A nanobody against a LytR/AlgR family response regulator

The starting design was a 113-residue nanobody that sat across a patch made mostly of strands on its target, a LytR/AlgR family response regulator transcription factor from Shouchella. All the structures and binding outcomes described here were computed rather than measured.

Target sequence: MKIHVSKNRLFVIKRNQMVVISLNELLYIERIGSRSLIQTCTRMVEVNLSLKQISETLPNNFVRSHKSFIINKERIIEINTLNTNTVECVFEGDKSALLTKNNVDILFS

Starting nanobody: DVQLQASGGGSVQAGGSLRLSCVASQNVLSFRILGWYRQVPGSQRERVALILGDDINYAGSVEGRFTISRDNAKNSIYLQMNNLKPEDSAVYYCRAYRGQNYWGQGTQVTVSS

The two are predicted to dock like this:
Amino acid sequence: MKIHVSKNRLFVIKRNQMVVISLNELLYIERIGSRSLIQTCTRMVEVNLSLKQISETLPNNFVRSHKSFIINKERIIEINTLNTNTVECVFEGDKSALLTKNNVDILFS
Amino acid sequence: DVQLQASGGGSVQAGGSLRLSCVASQNVLSFRILGWYRQVPGSQRERVALILGDDINYAGSVEGRFTISRDNAKNSIYLQMNNLKPEDSAVYYCRAYRGQNYWGQGTQVTVSS
């Protein structure tokens, strides 16, 4: 499985298909076990690539917010404290991702 | 898909206790976040208690009075609520997070003075 980014779109290239994702619609990516789950406004796309591999293809509005998350900082609606070390970034559609508090300044750059 | 069934709400006088239960259709250890939230009409849903990995966190207003726990054998999470106050009256929702949020349907807690 390979990925490619061109003209604001992420192409997920599989053996018998290509999944096309608008980067404007991409909210965050979560690592769960050996899989990465790409969450958009309307769907979830599962890939077998690491967050490091995916991050290397994405533009700079996509940031590694946590060891298990990449977020689209342009789509965050609100940020809520979860504990002393972690905040929750809230996105539309009742979706959320984690951000380590040491990385909060990344949202303002 | 994940389903959460909340129960255990009811009416109680101030100073009393209630225990909320939430049964998940899948193993509760598989979720990154487990929690209880509450909502009063006209307000946003607020965090009451949270399990994030091995860490447990409470809202300041309930700390020392409420206890969140989980029972892996029963795929359940619990909220033991002691020394209840009228300000604790709300609909209580359980939450589980894995890739996305899953919410219980809510259970009403009413505390009379």
């Amino acid at each position: 499985m390979k990925i490619h980014v061109s003209k604001n779109r992420l192409f997920v290239i599989k053996r018998n298909q290509m999944v096309v994702i608008s980067l404007n619609e991409l909210l965050y990516i979560e690592r769960i076990g050996s899989r990465s789950l790409i969450q958009t406004c309307t769907r979830m796309v599962e890939v077998n690539l690491s967050l490091k591999q995916i991050s290397e293809t994405l533009p700079n509005n996509f940031v590694r917010s946590h060891k298990s998350f990449i977020i689209n900082k342009e789509r965050i609606i609100e940020i809520n404290t979860l504990n002393t070390n972690t905040v929750e970034c809230v996105f539309e559609g009742d979706k959320s991702a984690l951000l380590t508090k040491n990385n909060v300044d990344i949202l303002f750059s | 898909d994940v389903q959460l069934q909340a129960s255990g709400g009811g009416s109680v006088q101030a100073g009393g206790s209630l225990r909320l239960s939430c049964v998940a259709s899948q193993n509760v250890l598989s979720f990154r976040i487990l929690g209880w939230y509450r909502q009063v009409p006209g307000s946003q849903r607020e965090r009451v208690a949270l399990i994030l990995g091995d860490d447990i966190n409470y809202a300041g207003s309930v700390e020392g009075r409420f206890t969140i726990s989980r029972d892996n054998a029963k795929n359940s999470i619990y909220l033991q609520m002691n020394n209840l106050k009228p300000e604790d009256s709300a609909v209580y929702y359980c939450r589980a997070y894995r890739g996305q949020n899953y919410w219980g349907q809510g259970t009403q807690v009413t505390v009379s003075s």

Numbering runs sequentially along each chain and follows no antibody scheme. From CDR1, R32 formed a salt bridge with target E30, hydrogen bonded to S68 and the R31 backbone, and lay against F69 and L98. In CDR2, L50, L52 and N57 rested on target L82, T86 and N83, respectively. In CDR3, R95 paired with target E88, Y97 covered target E30, F69 and S96, and R98 leaned on target I32. Binder G99, N101 and framework W103 added hydrogen bonds.

The first round compared N101T with the starting design, and the predicted result was worse. Binder N101 had hydrogen bonded to target S96 and the D94 backbone. Threonine kept only the latter bond, and binder W103 lost its bond to D94. The shorter, branched side chain may have been less able to bridge these residues.

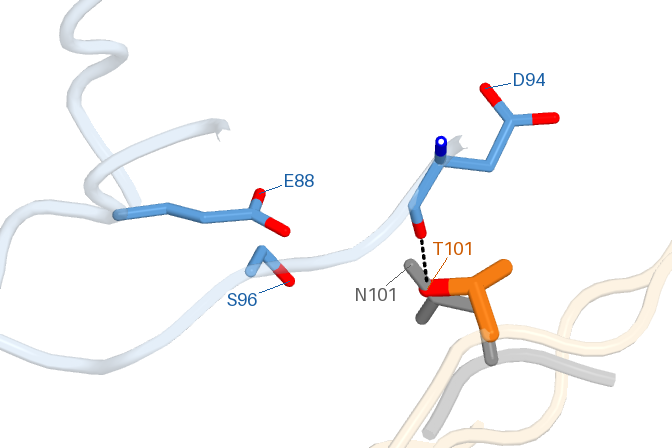
N101T near target E88, D94 and S96, with the old side chain gray, the new one orange and target residues blue. Throughout, dashed lines are the polar contacts of just the one model drawn; the text follows the consensus of the predictions, so the two can differ.

Next L52Y was examined, and it diminished predicted binding. The CDR2 leucine had touched target T86, whereas tyrosine spread over L82, N83 and L98 as well. Elsewhere, binder N57, R95 and Y97 gave up contacts, so the ring may have fitted only at the expense of the surrounding interface.

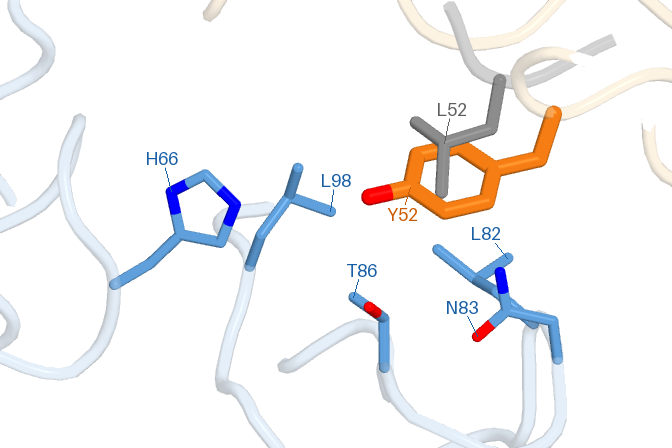
L52Y among target L82, N83, T86 and L98.

Put simply, G99D was predicted to make the nanobody hold far less tightly. The backbone of this CDR3 glycine had hydrogen bonded to target Y28, E30 and Q39. The variant could not be placed reliably, which leaves repulsion between aspartate and target E30 as only a plausible explanation.

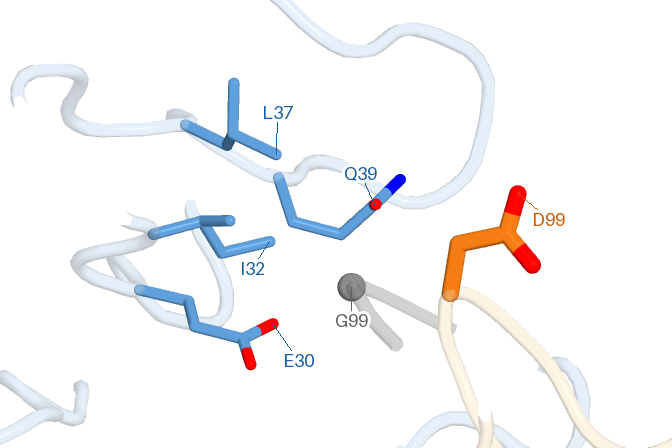
G99D with target E30, I32, L37 and Q39.

Against the target, the Y97K variant performed worse in the prediction than the parent sequence, the best design so far. Lysine retained the tyrosine's contacts with target S96 and made a salt bridge to E30, but it left F69, and binder G99 lost its bond to target Q39. The charge pair apparently did not repay those losses.

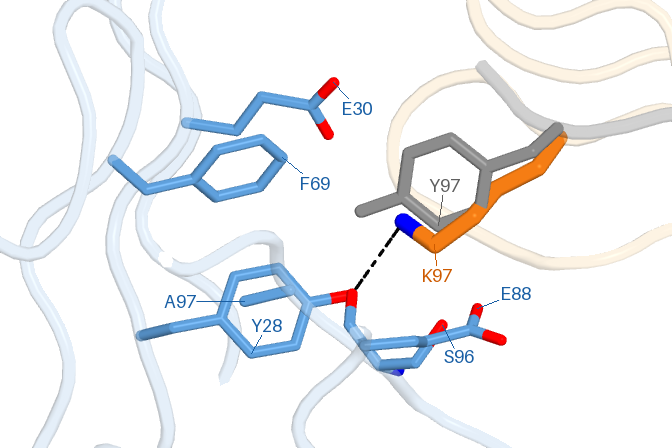
Y97K beside target E30, F69 and S96.

Predicted binding after N57S was stronger. Like the asparagine, serine at this CDR2 position lay against target N83, but it also hydrogen bonded to the L82 backbone. A small hydroxyl side chain probably suited the close approach to that strand. The replacement entered the parent sequence.

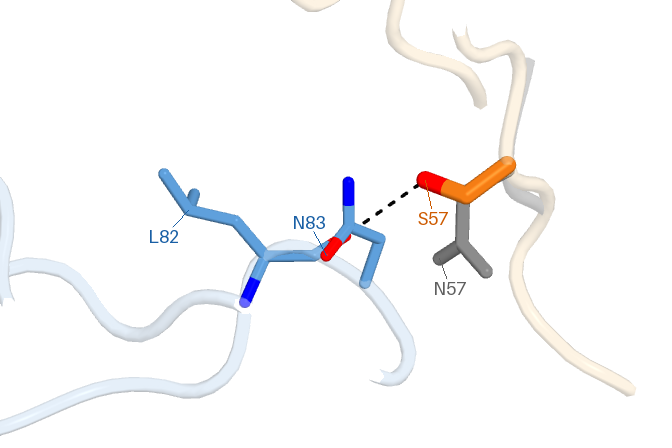
N57S next to target L82 and N83.

Compared with that new parent sequence, L50I/R95K was computed to be better. In CDR2, isoleucine stayed on target L82, as leucine had. In CDR3, lysine preserved the salt bridge to target E88 but dropped the arginine's hydrogen bond to S96, while binder N101 gained a main-chain bond with target D94. Neither replacement can be credited alone, and both were carried forward.

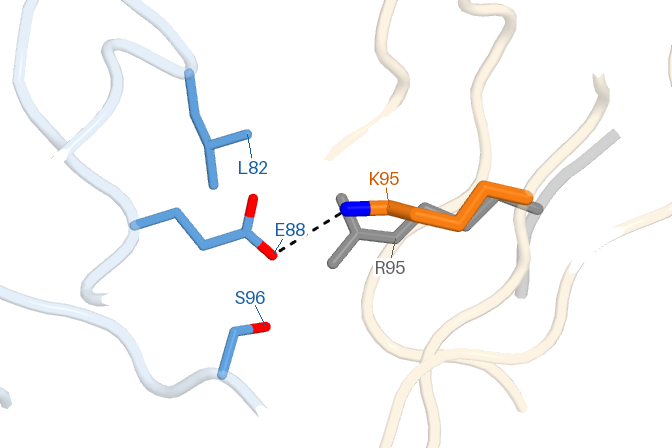
R95K with target L82, E88 and S96.

N101T was examined again in this background, and modelled binding was diminished. This time threonine kept a hydrogen bond to target S96 and the main-chain pairing with D94, but it merely rested on D94 where asparagine had made a further bond to its backbone. Binder R32 also stopped packing against target E30, and binder G99 lost target Q39. Both attempts suggested that the amide fitted this polar site better.

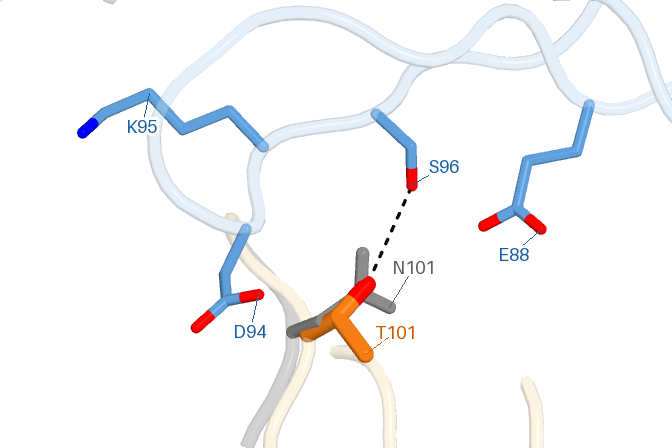
N101T alongside target D94, K95 and S96.

L52I made the nanobody grip less tightly in the prediction. The side chain's contact moved from target T86 to L82, and binder N101 lost its main-chain pairing with target D94. Since leucine and isoleucine are equal in size and similarly hydrophobic, the position of the branch was the likely cause.

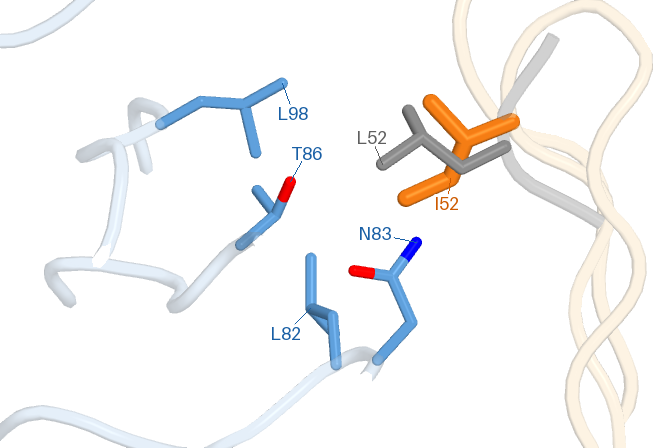
L52I near target L82, N83, T86 and L98.

The I50V/Y97R variant was predicted to perform better against the target than the parent sequence. Valine maintained the contact with target L82. Arginine formed a salt bridge to target E30 while keeping the tyrosine's contact with F69 and its bond to the S96 backbone, although binder G99 lost its bonds to target E30 and Q39. The flat guanidinium may have supplied both charge and the F69 packing that lysine lacked, but its effect was not separated from the valine's. Both replacements were kept.

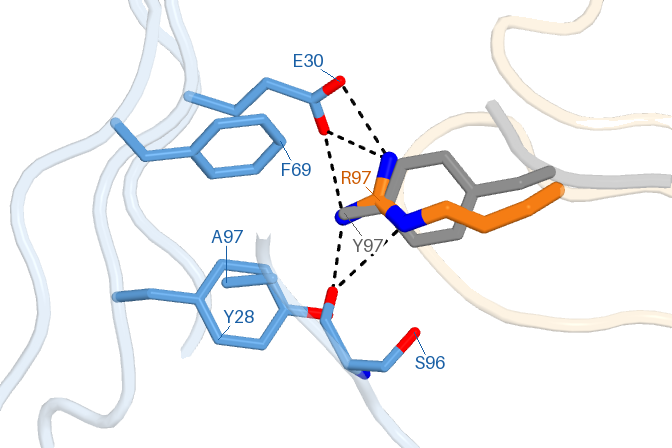
Y97R beside target E30, F69 and S96.

Computed binding after S57Y was much weaker. Serine had touched target N83, and tyrosine lay on both L82 and N83, while binder R32 lost its packing against target E30. Those modest changes hardly explain so large a drop, though the ring may have been too bulky this close to the strand.

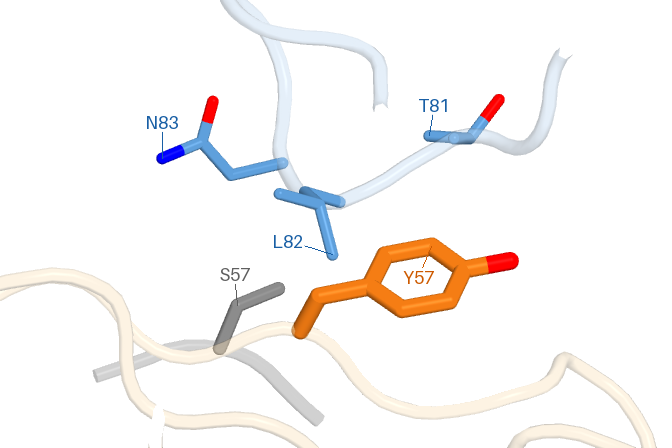
S57Y with target T81, L82 and N83.

Set against the parent sequence, L52F/D55I came out far worse in the prediction. In CDR2, L52 had rested on target T86 and L98, and D55 had hydrogen bonded to target N83. No dependable arrangement emerged for the variant. The added bulk, the loss of a polar partner for N83, or both could have been responsible.

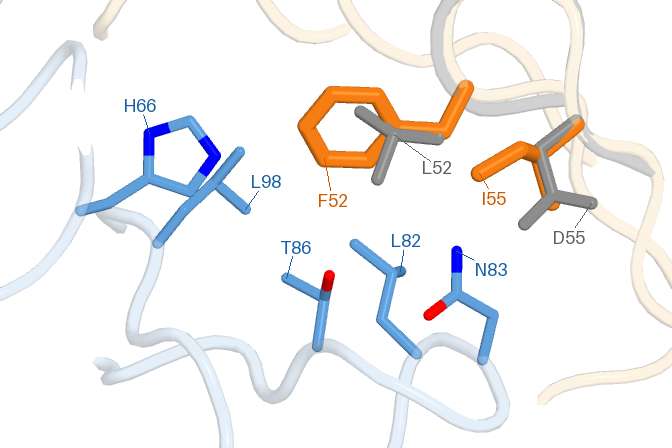
L52F/D55I overlaid on the earlier design's pose, near target L82, N83, T86 and L98.

The next round examined Q100I, which enhanced predicted binding. The CDR3 glutamine had only grazed target Y28, Q39 and K95, whereas isoleucine settled against target K95. A lysine has a long hydrocarbon stem beneath its charge, and that probably offered a useful surface for a nonpolar neighbor. I100 joined the parent sequence.

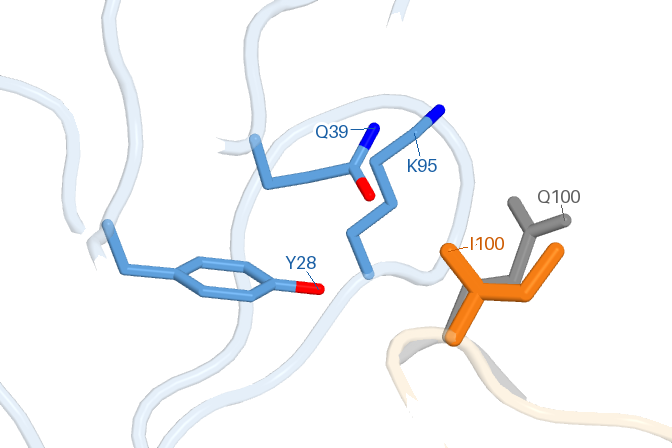
Q100I near target Y28, Q39 and K95.

In short, I33T/L52W was expected to loosen the nanobody's hold greatly. Binder I33 in CDR1 had touched target L82, and binder L52 had touched both L82 and T86. The variant's placement was too uncertain to read contacts from. A polar threonine and a large indole might each have disturbed the hydrophobic cluster around L82.

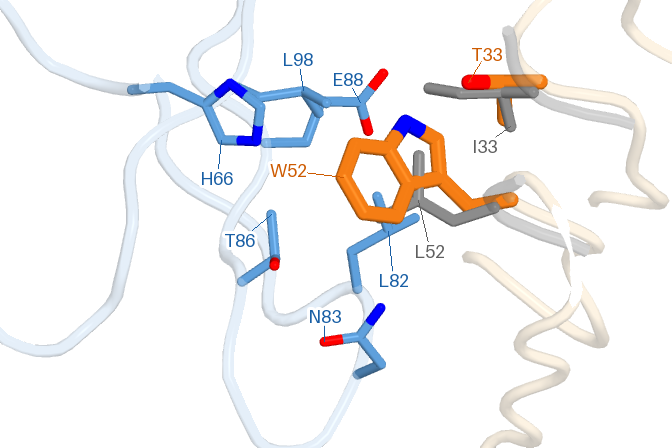
I33T/L52W among target L82, T86, E88 and L98.

Tried on the current parent sequence, G99D again performed worse in the modelling. Here the backbone kept its hydrogen bond to target Y28 but lost the one to E30, and binder W103 let go of target D94, although binder N101 gained contacts there. This was consistent with an acid being unwelcome near E30, or with the loop needing glycine's flexibility.

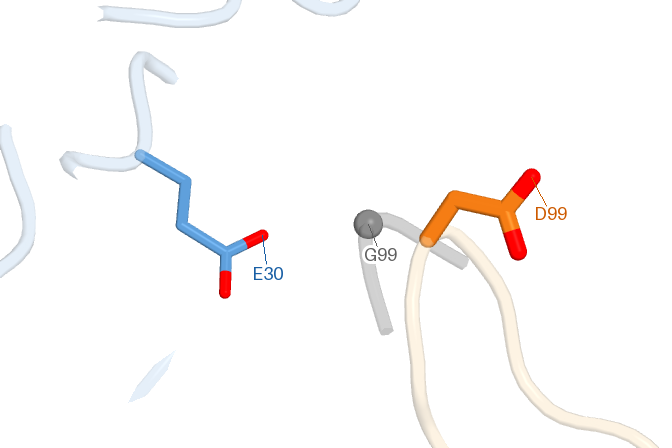
G99D beside target E30.

Binding after I33L/N101D was predicted to be far weaker. Binder I33 had lain on target L82, and binder N101 had bonded to target S96 and the D94 backbone, but the variant found no convincing position. Aspartate lacks the amide's hydrogen bond donor and would bring negative charge near D94. That may have hurt, as may the reshaped side chain at position 33.

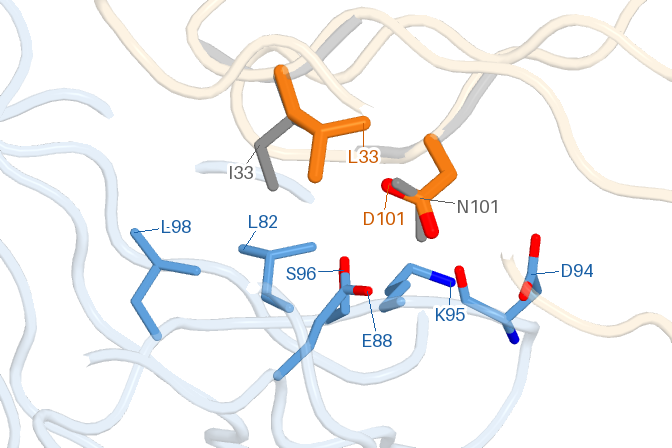
I33L/N101D superimposed on the earlier design's pose, with target L82, D94 and S96.

Relative to the parent sequence, S57N/I100Q was computed to be worse. Both replacements restored starting residues. Asparagine touched target L82 and N83 without the serine's bond to the L82 backbone, and glutamine only brushed the area around target K95 where isoleucine had packed. The result agreed with the earlier single replacements, without showing which reversal cost more.

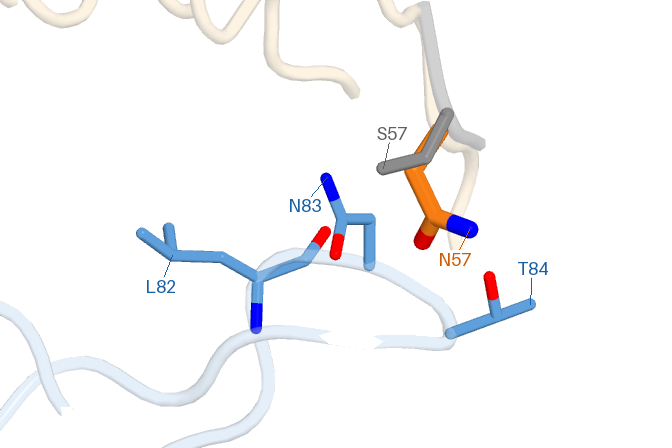
S57N next to target L82, N83 and T84.

When V50Y/G99R was examined, predicted binding was greatly diminished. Where valine had simply touched target L82, tyrosine lay on L82 and N83 and bonded to their backbones, while binder S57 lost its packing on N83. Arginine reached target L37 and M44 and kept the backbone bond to Y28, but like aspartate it lost the one to E30. Either larger residue may have strained the fit despite the added contacts.

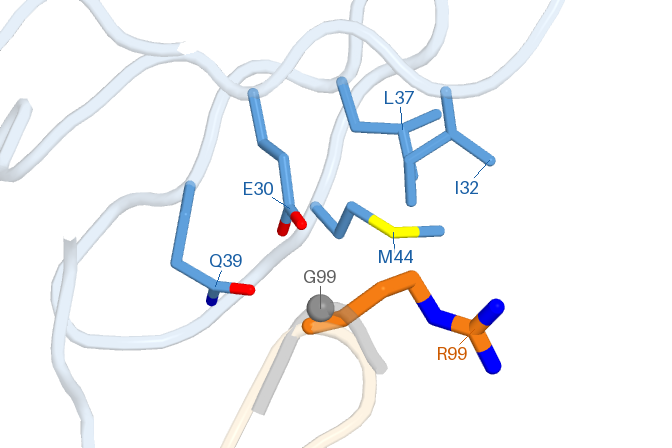
G99R with target E30, L37, Q39 and M44.

Put simply, R32Y/S57N was predicted to make the nanobody stick far less tightly. Tyrosine at position 32 touched only target L98, giving up the arginine's salt bridge to E30, its bonds to S68 and the R31 backbone, and its packing against F69. Asparagine at 57 again lacked the bond to target L82. Losing the arginine's network probably mattered a good deal, although that replacement was never tested alone.

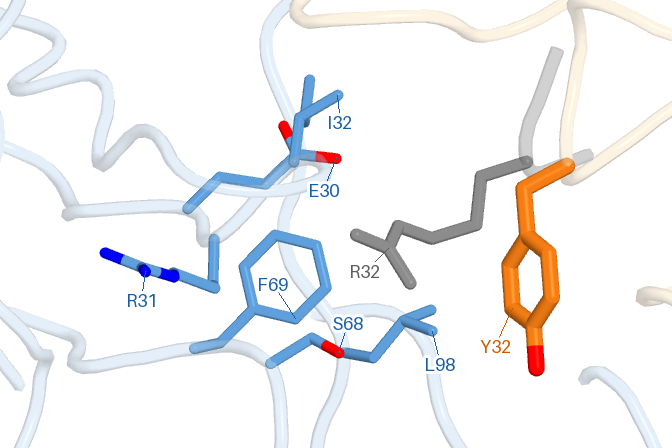
R32Y among target E30, R31, S68, F69 and L98.

The best design overall was the one reached with Q100I. It carried L50V/N57S/R95K/Y97R/Q100I and was predicted to bind far better than the start, with a confidently modelled interface.

Final nanobody: DVQLQASGGGSVQAGGSLRLSCVASQNVLSFRILGWYRQVPGSQRERVAVILGDDISYAGSVEGRFTISRDNAKNSIYLQMNNLKPEDSAVYYCKARRGINYWGQGTQVTVSS

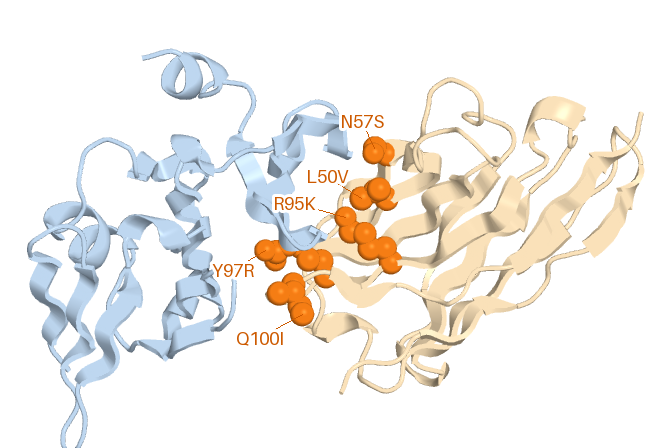
The whole final complex, with the target pale blue, the nanobody pale orange and side chains that differ from the start as orange spheres.

Taken together, the predictions favored positive charge facing the target's glutamates. Binder R32 and R97 both paired with target E30 while lying on F69 and bonding to the target backbone, and binder K95 paired with target E88. Charge alone seemed insufficient, since lysine at 97 did worse than tyrosine.

Around target L82, they favored modest aliphatic side chains, namely binder I33, V50 and L52, with a small serine at 57 to bond to the strand's backbone and framework R47 lying on target T81 and L82. Along CDR3, they favored glycine at 99 for backbone bonds to target Y28 and E30, isoleucine at 100 against target K95, and asparagine at 101 between target D94 and S96, supported by binder W103.

The changes to avoid, by these predictions, were aromatic rings at binder positions 52 and 57, isoleucine at 52, aspartate at 99 and threonine at 101. Tyrosine at 32 or 50, arginine at 99, aspartate at 101 and replacements at 33 or 55 were also suspect, though they appeared only in pairs. Larger side chains often touched more of this target and still fared worse, so the predictions favored a close match of shape and charge over added bulk.